# Fitting an antibody around an arginine loop

An arginine sits directly after another in a short loop of a nucleotidyltransferase-like protein from Nocardiopsaceae, offering a binder both a positive charge and a long flank to lean on. Beside it lie strand and helix surfaces mixing oily and polar side chains.

The target sequence: MNTQLTLRQHPLIRALTELDLPVTDYVIAGSGPLLAHGIRDEVSDLDIVTRGPAWELAQTMGPLSTAPWEDVQRVLLRRGHLEVLNGWFPSTWDVDEFIDNRVVIDDLPFAPLDRVLQWKRTLGRAKDLDDIDAILRYLTRSPLPPTVHPSHP

The starting antibody Fv: VH: QVQLVQSGAEVRKPGASVTVSCKTSGYTFTDYPLVWVRQAPGQGLEWMGVINPKHSAPYFAQKFKGRVTLTRDTSTSTVFMELSSLRSDDTAIYYCARTKFLNEDDEDSKILDFWGQGTLVTVSS VL: DIVMTQSPLSLPVTPGEAASISCRSSQSLLEDLLPDYVDWYLQKPGQSPQLLIYLTSKLHTGVPHRFSGSGSGTEFTLKISRVEAEDVGVYYCMQDDLPNTFGQGTKVEIK

Predicted starting complex, target first:
Amino acid sequence: MNTQLTLRQHPLIRALTELDLPVTDYVIAGSGPLLAHGIRDEVSDLDIVTRGPAWELAQTMGPLSTAPWEDVQRVLLRRGHLEVLNGWFPSTWDVDEFIDNRVVIDDLPFAPLDRVLQWKRTLGRAKDLDDIDAILRYLTRSPLPPTVHPSHP
Amino acid sequence: QVQLVQSGAEVRKPGASVTVSCKTSGYTFTDYPLVWVRQAPGQGLEWMGVINPKHSAPYFAQKFKGRVTLTRDTSTSTVFMELSSLRSDDTAIYYCARTKFLNEDDEDSKILDFWGQGTLVTVSS
Amino acid sequence: DIVMTQSPLSLPVTPGEAASISCRSSQSLLEDLLPDYVDWYLQKPGQSPQLLIYLTSKLHTGVPHRFSGSGSGTEFTLKISRVEAEDVGVYYCMQDDLPNTFGQGTKVEIK
């Protein structure tokens, strides 16, 4: 049996928890929910949508900049591997609703998979289409064929 | 020119509280977080916490949570550090320092580029 | 909290000698991602600390070129190529992940 990392043993999850952000004021978005559900074994970064005290604390930790899309601000930490944001794209997301509808996994707040599907469908990139297929197979318990050609982006 | 000027030495009994001020000048107060660091006699530097004066958003080392309060007054460009439930091992020089965020060649860092003169707090019965 | 361990804790030197101070972190948060970085501070006798080196190897403005820094992962080094009398004091490394932590300090003094 291969030893698997628990969610909290992943380096990026450890880096996030060391920030000591108030867990009621953020949600892990992007591809983070796929890691939490075991749909992916790895992610290259974490996207953390924050409000109130968590967003204010992030601005104490690093410099403020704008995200490349929408009127969203961000703080990049850990050499860009943690991206802390005060919003999410597309611009139709209500941050309070997004955070409050979190799913708690291993005491950490994640965006629900149905919300992950919504923004990945809007994005429509090749990577997002692959993620959509994996999420749908996970939700229906359909067998997932093994990947025969691993790619490194 | 950037200056951080701290309040004068304090003497307190165990169980009391103390407030040390750090008045800044020569830069835009709200653009730079302020760190507090202490140094017990003959000992090294110990990081205590940081406040962003733009939002009054503090972060503390675990050792000091619950005993340290950081506040600011933007009208006087001053940060205040209050340490409560004082013990004799809180005797130290307390420094404030300015955090400057750097971005060089896509590398982010933060440095403590200007320091106050230090404030001796003595806790004795 | 990341623990920073310096050695030696005391470093008596003769002027003109080289000096080397090491700093080790308890863990690398970027072992599989990016190199860790440290900053170096000098506290001269009776003074507040001052920045010498940031991002492991970059000299702060006005710092003499006899100072240099290097390292990656969990191992970092500050070197002084030829120690001068004005270099006496206590040298601290600091890692910049919150909560920031300092090494214990290395006291450099003239023999």

Every structure and outcome here is a computed prediction, untested by experiment. H: and L: mark the antibody's heavy and light chains, each numbered sequentially, and unprefixed residues belong to the target.

Initially, the light chain meets that arginine, Arg79, and its neighbor Arg78, while the heavy chain covers Glu56 through Pro63. Each round changes the template, the best design so far.

## The helix face and its neighbors

What does H:p.Pro33Leu/H:p.Asn52Tyr/L:p.Asp97Asn do? H:Pro33 grazes Thr60, H:Asn52 rests on Thr60 and hydrogen-bonds to the Gln59 backbone, and L:Asp97 forms a salt bridge with Arg78. Predicted binding is sharply reduced, and no reliable pose emerges. Crowding at the helix or the loss of a charge pair could be responsible.

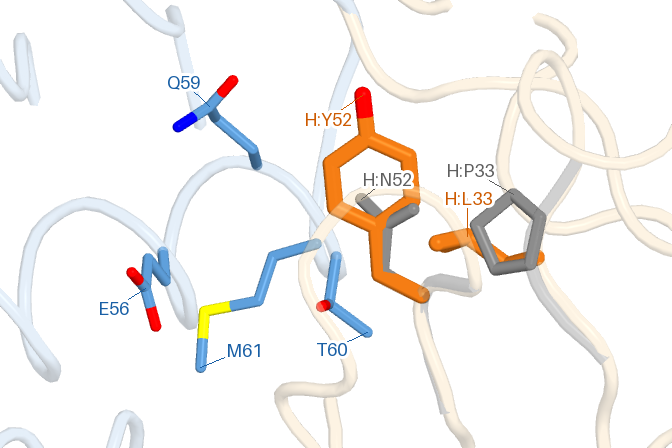
H:p.Asn52Tyr/H:p.Pro33Leu overlaid on the template pose near Gln59 and Thr60, with old side chains gray, new ones orange and target residues blue. Dashes in these pictures mark polar contacts in a single prediction; the discussion ignores those that don't recur across predictions.

How does H:p.Asn52Val/H:p.Tyr59Asp/L:p.Leu33His fare? Alongside the H:Asn52 bond to Gln59, H:Tyr59 bonds to the Glu18 backbone and covers Leu57 and Met61, while L:Leu33 meets Leu12 and His81. Predicted binding is greatly reduced, leaving the placement uncertain. Valine has no side-chain hydrogen bond to offer, and aspartate near Glu18 and Asp20 may be repelled.

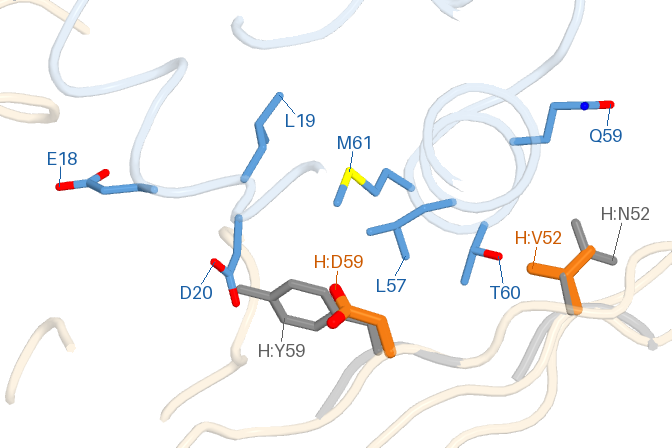
H:p.Tyr59Asp/H:p.Asn52Val overlaid on the template pose beside Glu18, Leu57 and Gln59.

What follows from H:p.Pro58Ala/H:p.Asp106Leu/H:p.Glu107Ser? H:Pro58 brushes Leu57 and, in CDR-H3, H:Asp106 has no steady partner while H:Glu107 skims Arg79. Predicted binding is improved, and this becomes the template.

H:Ala58 still brushes Leu57, H:Leu106 lightly touches Leu76 and Gly80, and H:Ser107 grazes Pro63 and Leu76. Elsewhere, H:Ala57 gains Leu57 and H:Asp108 settles on Leu77, bonding to the Arg78 backbone, although H:His55 loses Gln59. Shedding acidic side chains may let CDR-H3 lie closer to the leucine-bearing strand.

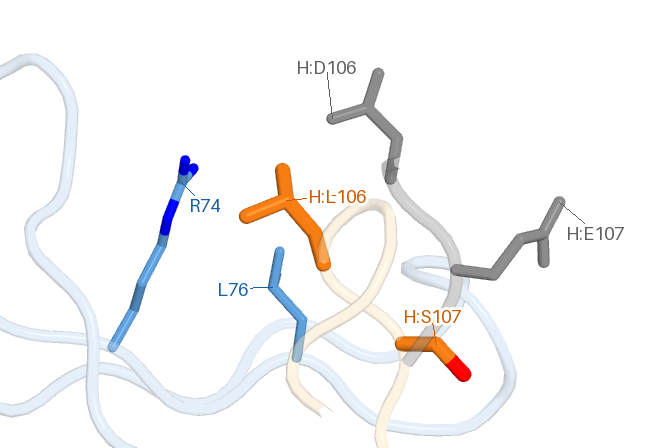
H:p.Glu107Ser/H:p.Asp106Leu near Arg74 and Leu76, with the old binder overlaid on the new pose.

Where does H:p.Tyr59Leu/H:p.Asn103Phe/L:p.Leu29Phe/L:p.Leu30Gln lead? H:Tyr59 bonds to the Glu18 backbone and lies against Leu19 and Met61, and H:Asn103 grazes Pro63. L:Leu29 meets Arg14, and L:Leu30 nestles among Pro11, Leu12 and Arg78. The result is much reduced predicted binding, without a dependable pose. Losing the tyrosine ring or putting polar glutamine on an oily patch are both plausible causes.

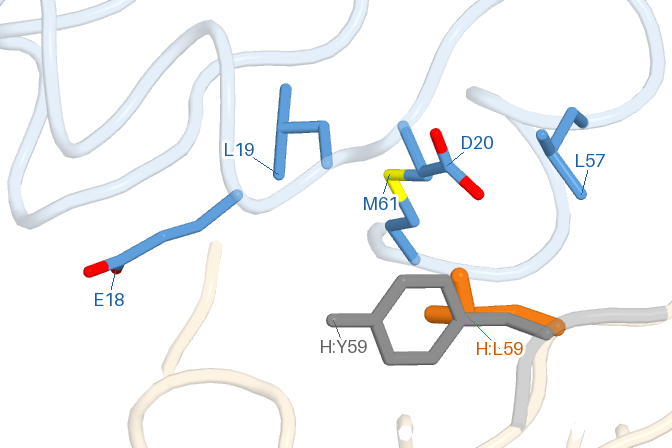
H:p.Tyr59Leu beside Glu18, Leu19 and Met61.

What about H:p.Pro33Asn alone? This CDR-H1 proline makes only glancing contact with Thr60. Predicted binding is steeply reduced, and the antibody has no clear placement. So slight a contact does not explain the loss, though proline's rigidity may help shape the loop in this template.

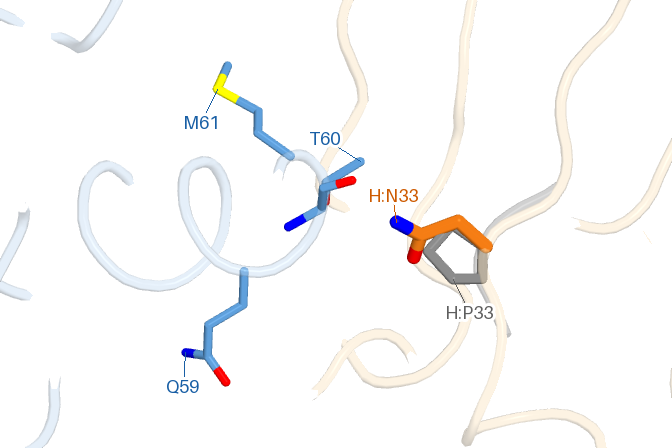
H:p.Pro33Asn overlaid on the template pose near Gln59, Thr60 and Met61.

How does the interface respond to H:p.Ala57Gly/H:p.Ala58Gly/L:p.Leu30Val? H:Ala57 sits against Glu56 and Leu57, H:Ala58 brushes Leu57, and L:Leu30 contacts Pro11, Leu12 and Arg78. Predicted binding is heavily reduced, with no trustworthy pose. Consecutive glycines may loosen CDR-H2, and valine has less reach than leucine.

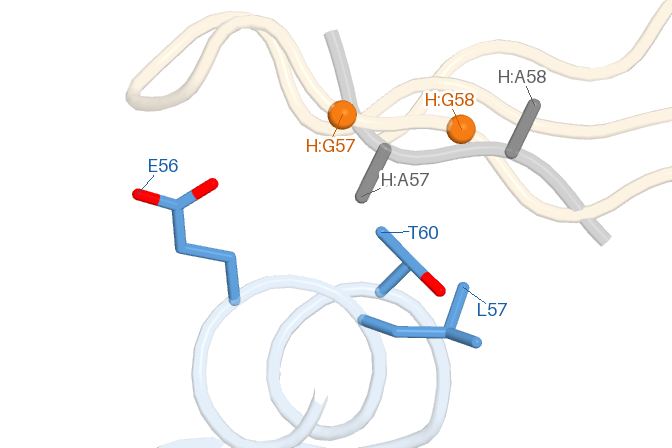
H:p.Ala57Gly/H:p.Ala58Gly beside Glu56, Leu57 and Thr60.

## The strand and the arginine loop

What happens with H:p.Asn103Gln/H:p.Ser107Leu/L:p.Leu30Lys? Both heavy-chain residues skim Pro63, H:Ser107 also grazes Leu76, and L:Leu30 still occupies its patch by Arg78. Here predicted binding is greatly reduced and the pose is unresolved. Lysine would bring positive charge toward an arginine, and leucine may be too bulky for the serine's place.

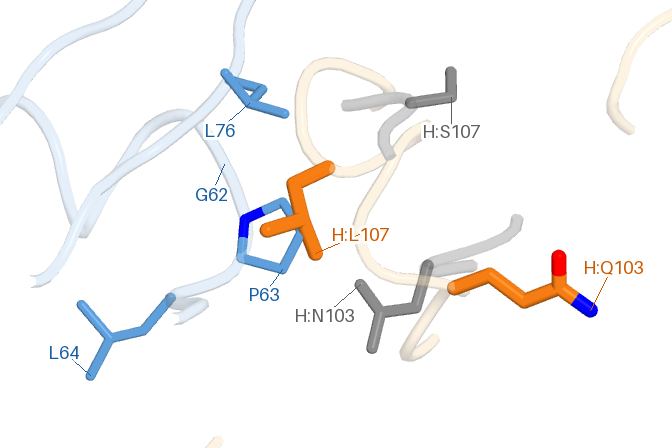
H:p.Ser107Leu/H:p.Asn103Gln overlaid on the template pose near Pro63 and Leu76.

What comes of H:p.Ser109Leu/L:p.Leu29Phe/L:p.Pro35Glu? H:Ser109 has no lasting contact, L:Leu29 leans on Arg14, and L:Pro35 just reaches Arg79. With predicted binding improved, these changes enter the template.

H:Leu109 now lies against Arg79, L:Glu35 bonds to it through the backbone, and L:Asp97 gains a salt bridge to it. L:Phe29 has no steady partner. The gain probably comes from enclosing the arginine, whose carbon stem suits oily neighbors and whose tip suits acids, though no change is tested alone.

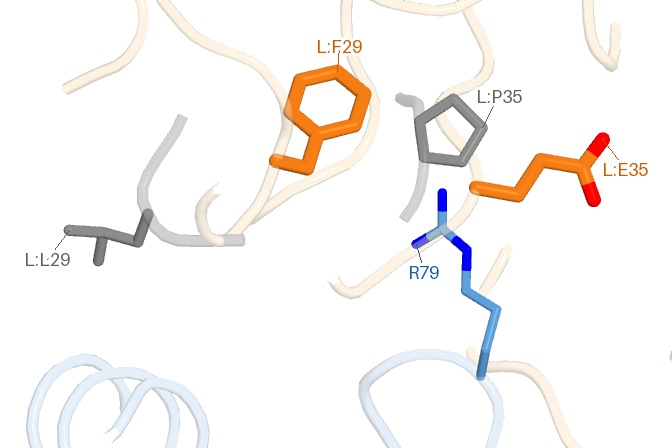
L:p.Leu29Phe/L:p.Pro35Glu around Arg79, with the old binder overlaid on the new pose.

## The helix backbone and the Met61 patch

What is the effect of H:p.Pro33Asn/H:p.His55Asn/H:p.Ser56Gly/H:p.Glu104Pro? H:Pro33 grazes Thr60, H:His55 rests on Glu56 and Gln59, and neither H:Ser56 nor H:Glu104 holds a contact. Predicted binding is improved, so the template takes all four.

H:Asn33 hydrogen-bonds to the backbone of Gln59 and Thr60, and H:Asn55 touches Glu56 and bonds to its backbone. H:Gly56 and H:Pro104 make no steady contact. H:Tyr59 gains Leu57, while H:Val50 loses Thr60 and H:Ala57 loses Leu57 and its bond to Thr60. Small amides seem well suited to the backbone exposed near the helix end. Yet H:p.Pro33Asn alone greatly reduced predicted binding in an earlier template, so its value apparently depends on its surroundings.

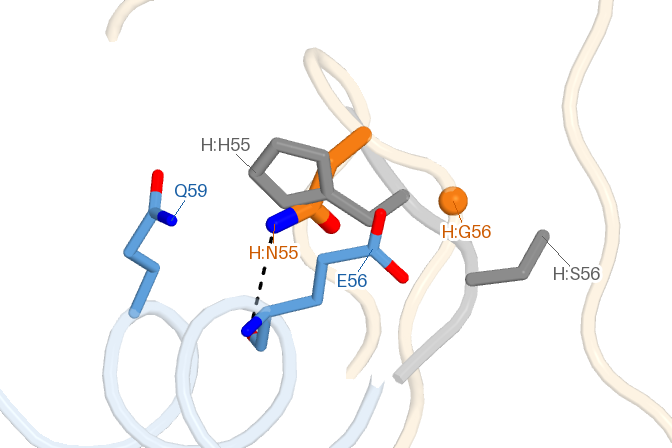
H:p.His55Asn/H:p.Ser56Gly beside Glu56 and Gln59.

How does H:p.Tyr59Pro/H:p.Phe101Ser/H:p.Leu109Ile/L:p.Asp96Thr compare? H:Tyr59 covers Leu57 and Met61, H:Phe101 spans Met61, Gly62 and Pro63, H:Leu109 flanks Arg79, and L:Asp96 has no steady partner. Predicted binding is reduced.

H:Pro59 meets Leu57 and Thr60, H:Ser101 keeps only Pro63, H:Ile109 stays on Arg79, and L:Thr96 remains unengaged. H:Ser107 trades Arg79 for Pro63 and a bond to the Leu76 backbone, H:Asp108 leans on Arg78, and the salt bridge from H:Lys65 to Asp20 disappears. Stripping both aromatic rings from Met61 is a likely cost.

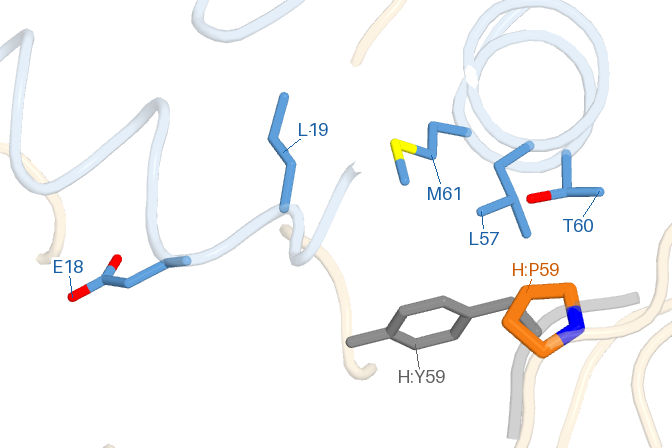
H:p.Tyr59Pro near Leu57, Thr60 and Met61.

What does H:p.Ala58Lys/H:p.Phe101Gln/L:p.Phe29Gln/L:p.Asp96Ile bring? H:Ala58 brushes Leu57 and Thr60, H:Phe101 covers Met61 through Pro63, L:Phe29 now touches Ala15, and L:Asp96 is unengaged. It leaves predicted binding far reduced and the docking uncertain. Flexible, polar glutamines probably substitute poorly for rings on these nonpolar surfaces.

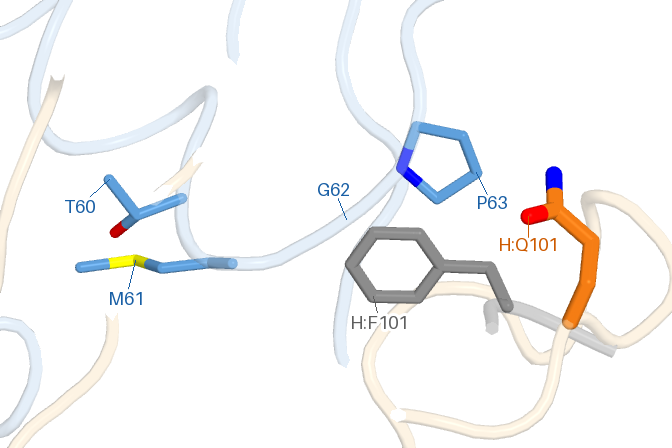
H:p.Phe101Gln beside Met61, Gly62 and Pro63.

What results from H:p.Tyr59Glu/H:p.Asp108Asn/L:p.Tyr37Ile? H:Tyr59 lies on Leu57 and Met61, and L:Tyr37 on Arg79. H:Asp108 touches Leu77 and holds Arg78 by both a backbone hydrogen bond and a salt bridge. Predicted binding is sharply reduced, and no pose is convincing. Asparagine cannot keep the charge pair, and removing the tyrosines may weaken packing at both sites.

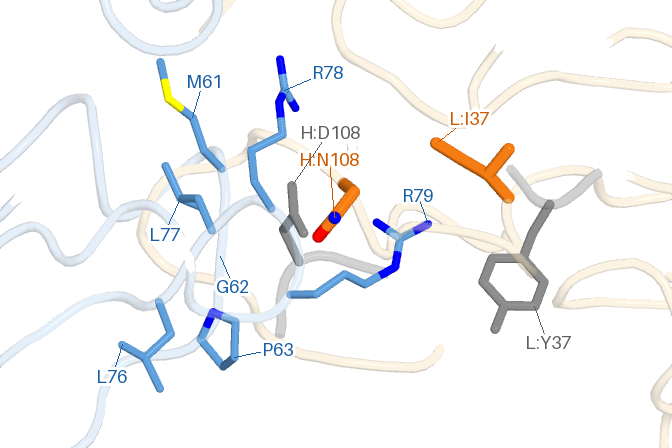
H:p.Asp108Asn/L:p.Tyr37Ile overlaid on the template pose near Leu77, Arg78 and Arg79.

And H:p.Tyr59Glu/L:p.Leu30Phe/L:p.Asp96Trp/L:p.Leu98Gly? H:Tyr59 and L:Leu98 share Met61, L:Leu30 touches Pro11, and L:Asp96 has no regular contact. Again predicted binding is greatly reduced, with no settled placement. Glutamate and glycine would take oily cover from Met61, while the added rings may crowd their neighbors.

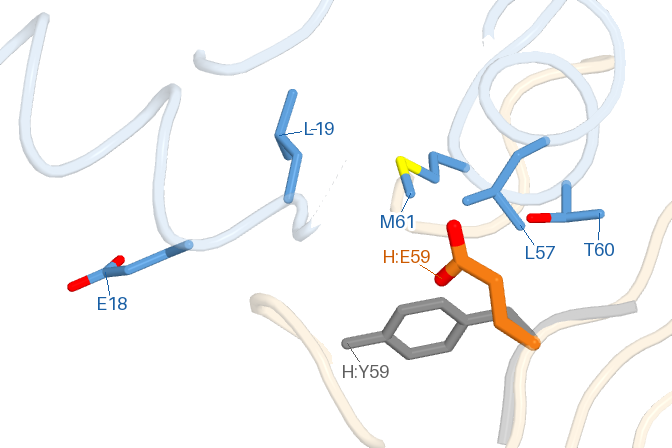
H:p.Tyr59Glu overlaid on the template pose near Glu18, Leu57 and Met61.

## CDR-H3 and the surroundings of Arg79

What does H:p.Leu109Pro/L:p.Asp36Ile/L:p.His60Tyr do? H:Leu109 presses against Arg79, L:Asp36 grazes it, and L:His60 makes no steady contact. Predicted binding is strongly reduced.

H:Pro109 only skims Arg79, and neither new light-chain residue engages the target. H:Asp108 and L:Asp96 gain salt bridges to Arg79, and L:Leu33 meets Leu12. These apparently cannot make up for thinner packing on the arginine or a loop distorted by proline.

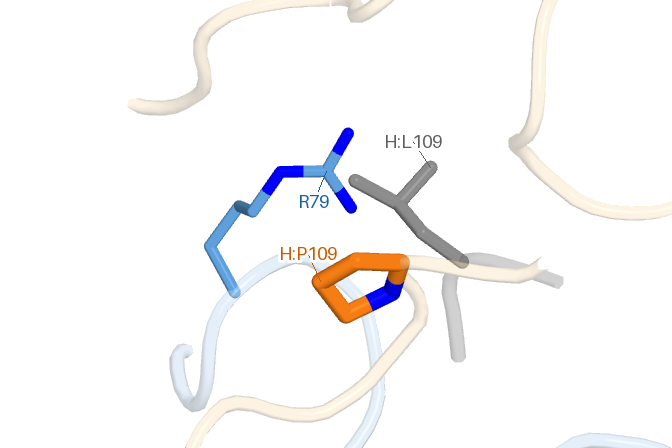
H:p.Leu109Pro beside Arg79.

How does H:p.Ser107Thr/H:p.Leu109Pro/L:p.Asp36Ile turn out? H:Ser107 now fits against Leu76, Leu77 and Arg79, bonding to the Arg79 backbone, while H:Leu109 flanks that arginine and L:Asp36 brushes it. Predicted binding is much reduced, this time without a reliable pose. The two changes shared with the previous round are suspects, so threonine's own effect is unclear.

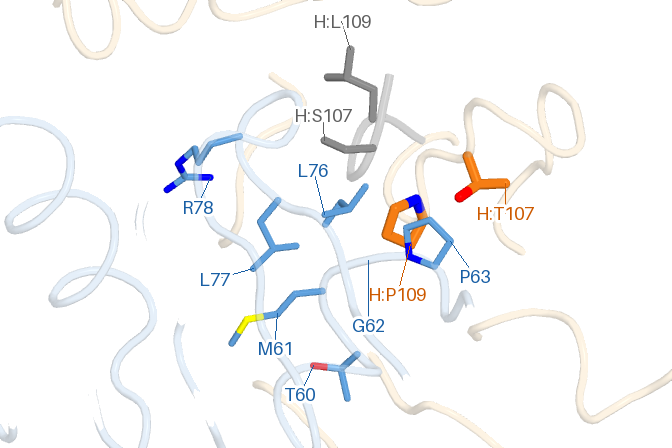
H:p.Ser107Thr/H:p.Leu109Pro overlaid on the template pose near Leu76, Leu77 and Arg78.

What about H:p.Thr99Val alone? This threonine at the base of CDR-H3 has no steady contact with the target. Predicted binding is improved, and the change is kept. Valine makes no steady contact either, while L:Phe29 gains Arg79 and L:Leu30 loses Pro11. Direct contacts do not explain the gain, but replacing a hydroxyl with a methyl may help the antibody's internal packing.

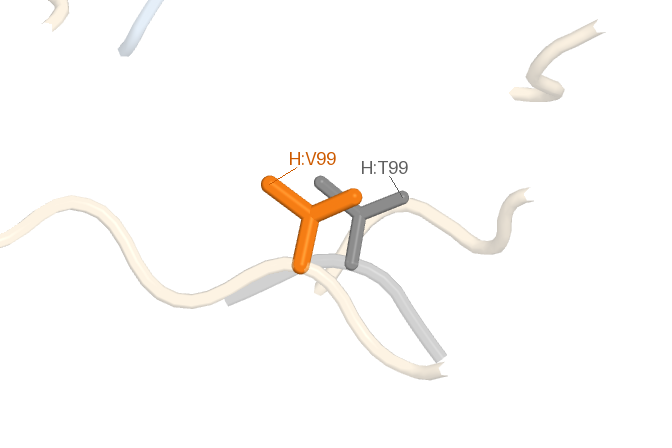
H:p.Thr99Val, with no target residue close enough to be drawn.

## What this target wants

The best design combines the changes from rounds 3, 8, 9 and 16. Its modelled interface is confident, and its predicted binding is greatly improved over the start.

Its sequence: VH: QVQLVQSGAEVRKPGASVTVSCKTSGYTFTDYNLVWVRQAPGQGLEWMGVINPKNGAAYFAQKFKGRVTLTRDTSTSTVFMELSSLRSDDTAIYYCARVKFLNPDLSDLKILDFWGQGTLVTVSS VL: DIVMTQSPLSLPVTPGEAASISCRSSQSFLEDLLEDYVDWYLQKPGQSPQLLIYLTSKLHTGVPHRFSGSGSGTEFTLKISRVEAEDVGVYYCMQDDLPNTFGQGTKVEIK

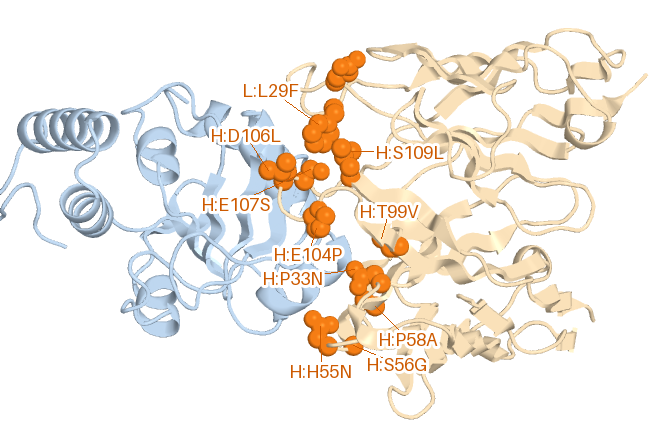
The final complex, with the target pale blue, the binder pale orange and side chains that differ from the start as orange spheres.

The predictions favor enclosing Arg79 with oily and aromatic side chains: H:Leu109, L:Phe29, L:Leu34 and L:Tyr37. Small H:Ser107 fits alongside, L:Glu35 contributes a backbone hydrogen bond, and H:Asp108 bonds to the backbone of both arginines.

Around Met61 they favor the rings of H:Tyr59 and H:Phe101 together with L:Leu98. The helix backbone suits compact amides at H:Asn33, H:Asn52 and H:Asn55, with H:Asn33 favored only alongside other changes. At the edges, L:Leu30 covers Leu12 and His81, L:Glu31 pairs with Arg14, and H:Lys65 pairs with Asp20. Away from the target, valine is preferred to threonine at H:99.

The predictions argue against acids at H:59, polar replacements for H:Phe101, proline at H:109, paired glycines at H:57 and H:58, and replacing H:Asn52 or L:Leu30. Each of these warnings comes from combined changes, so they are clues rather than verdicts on single residues.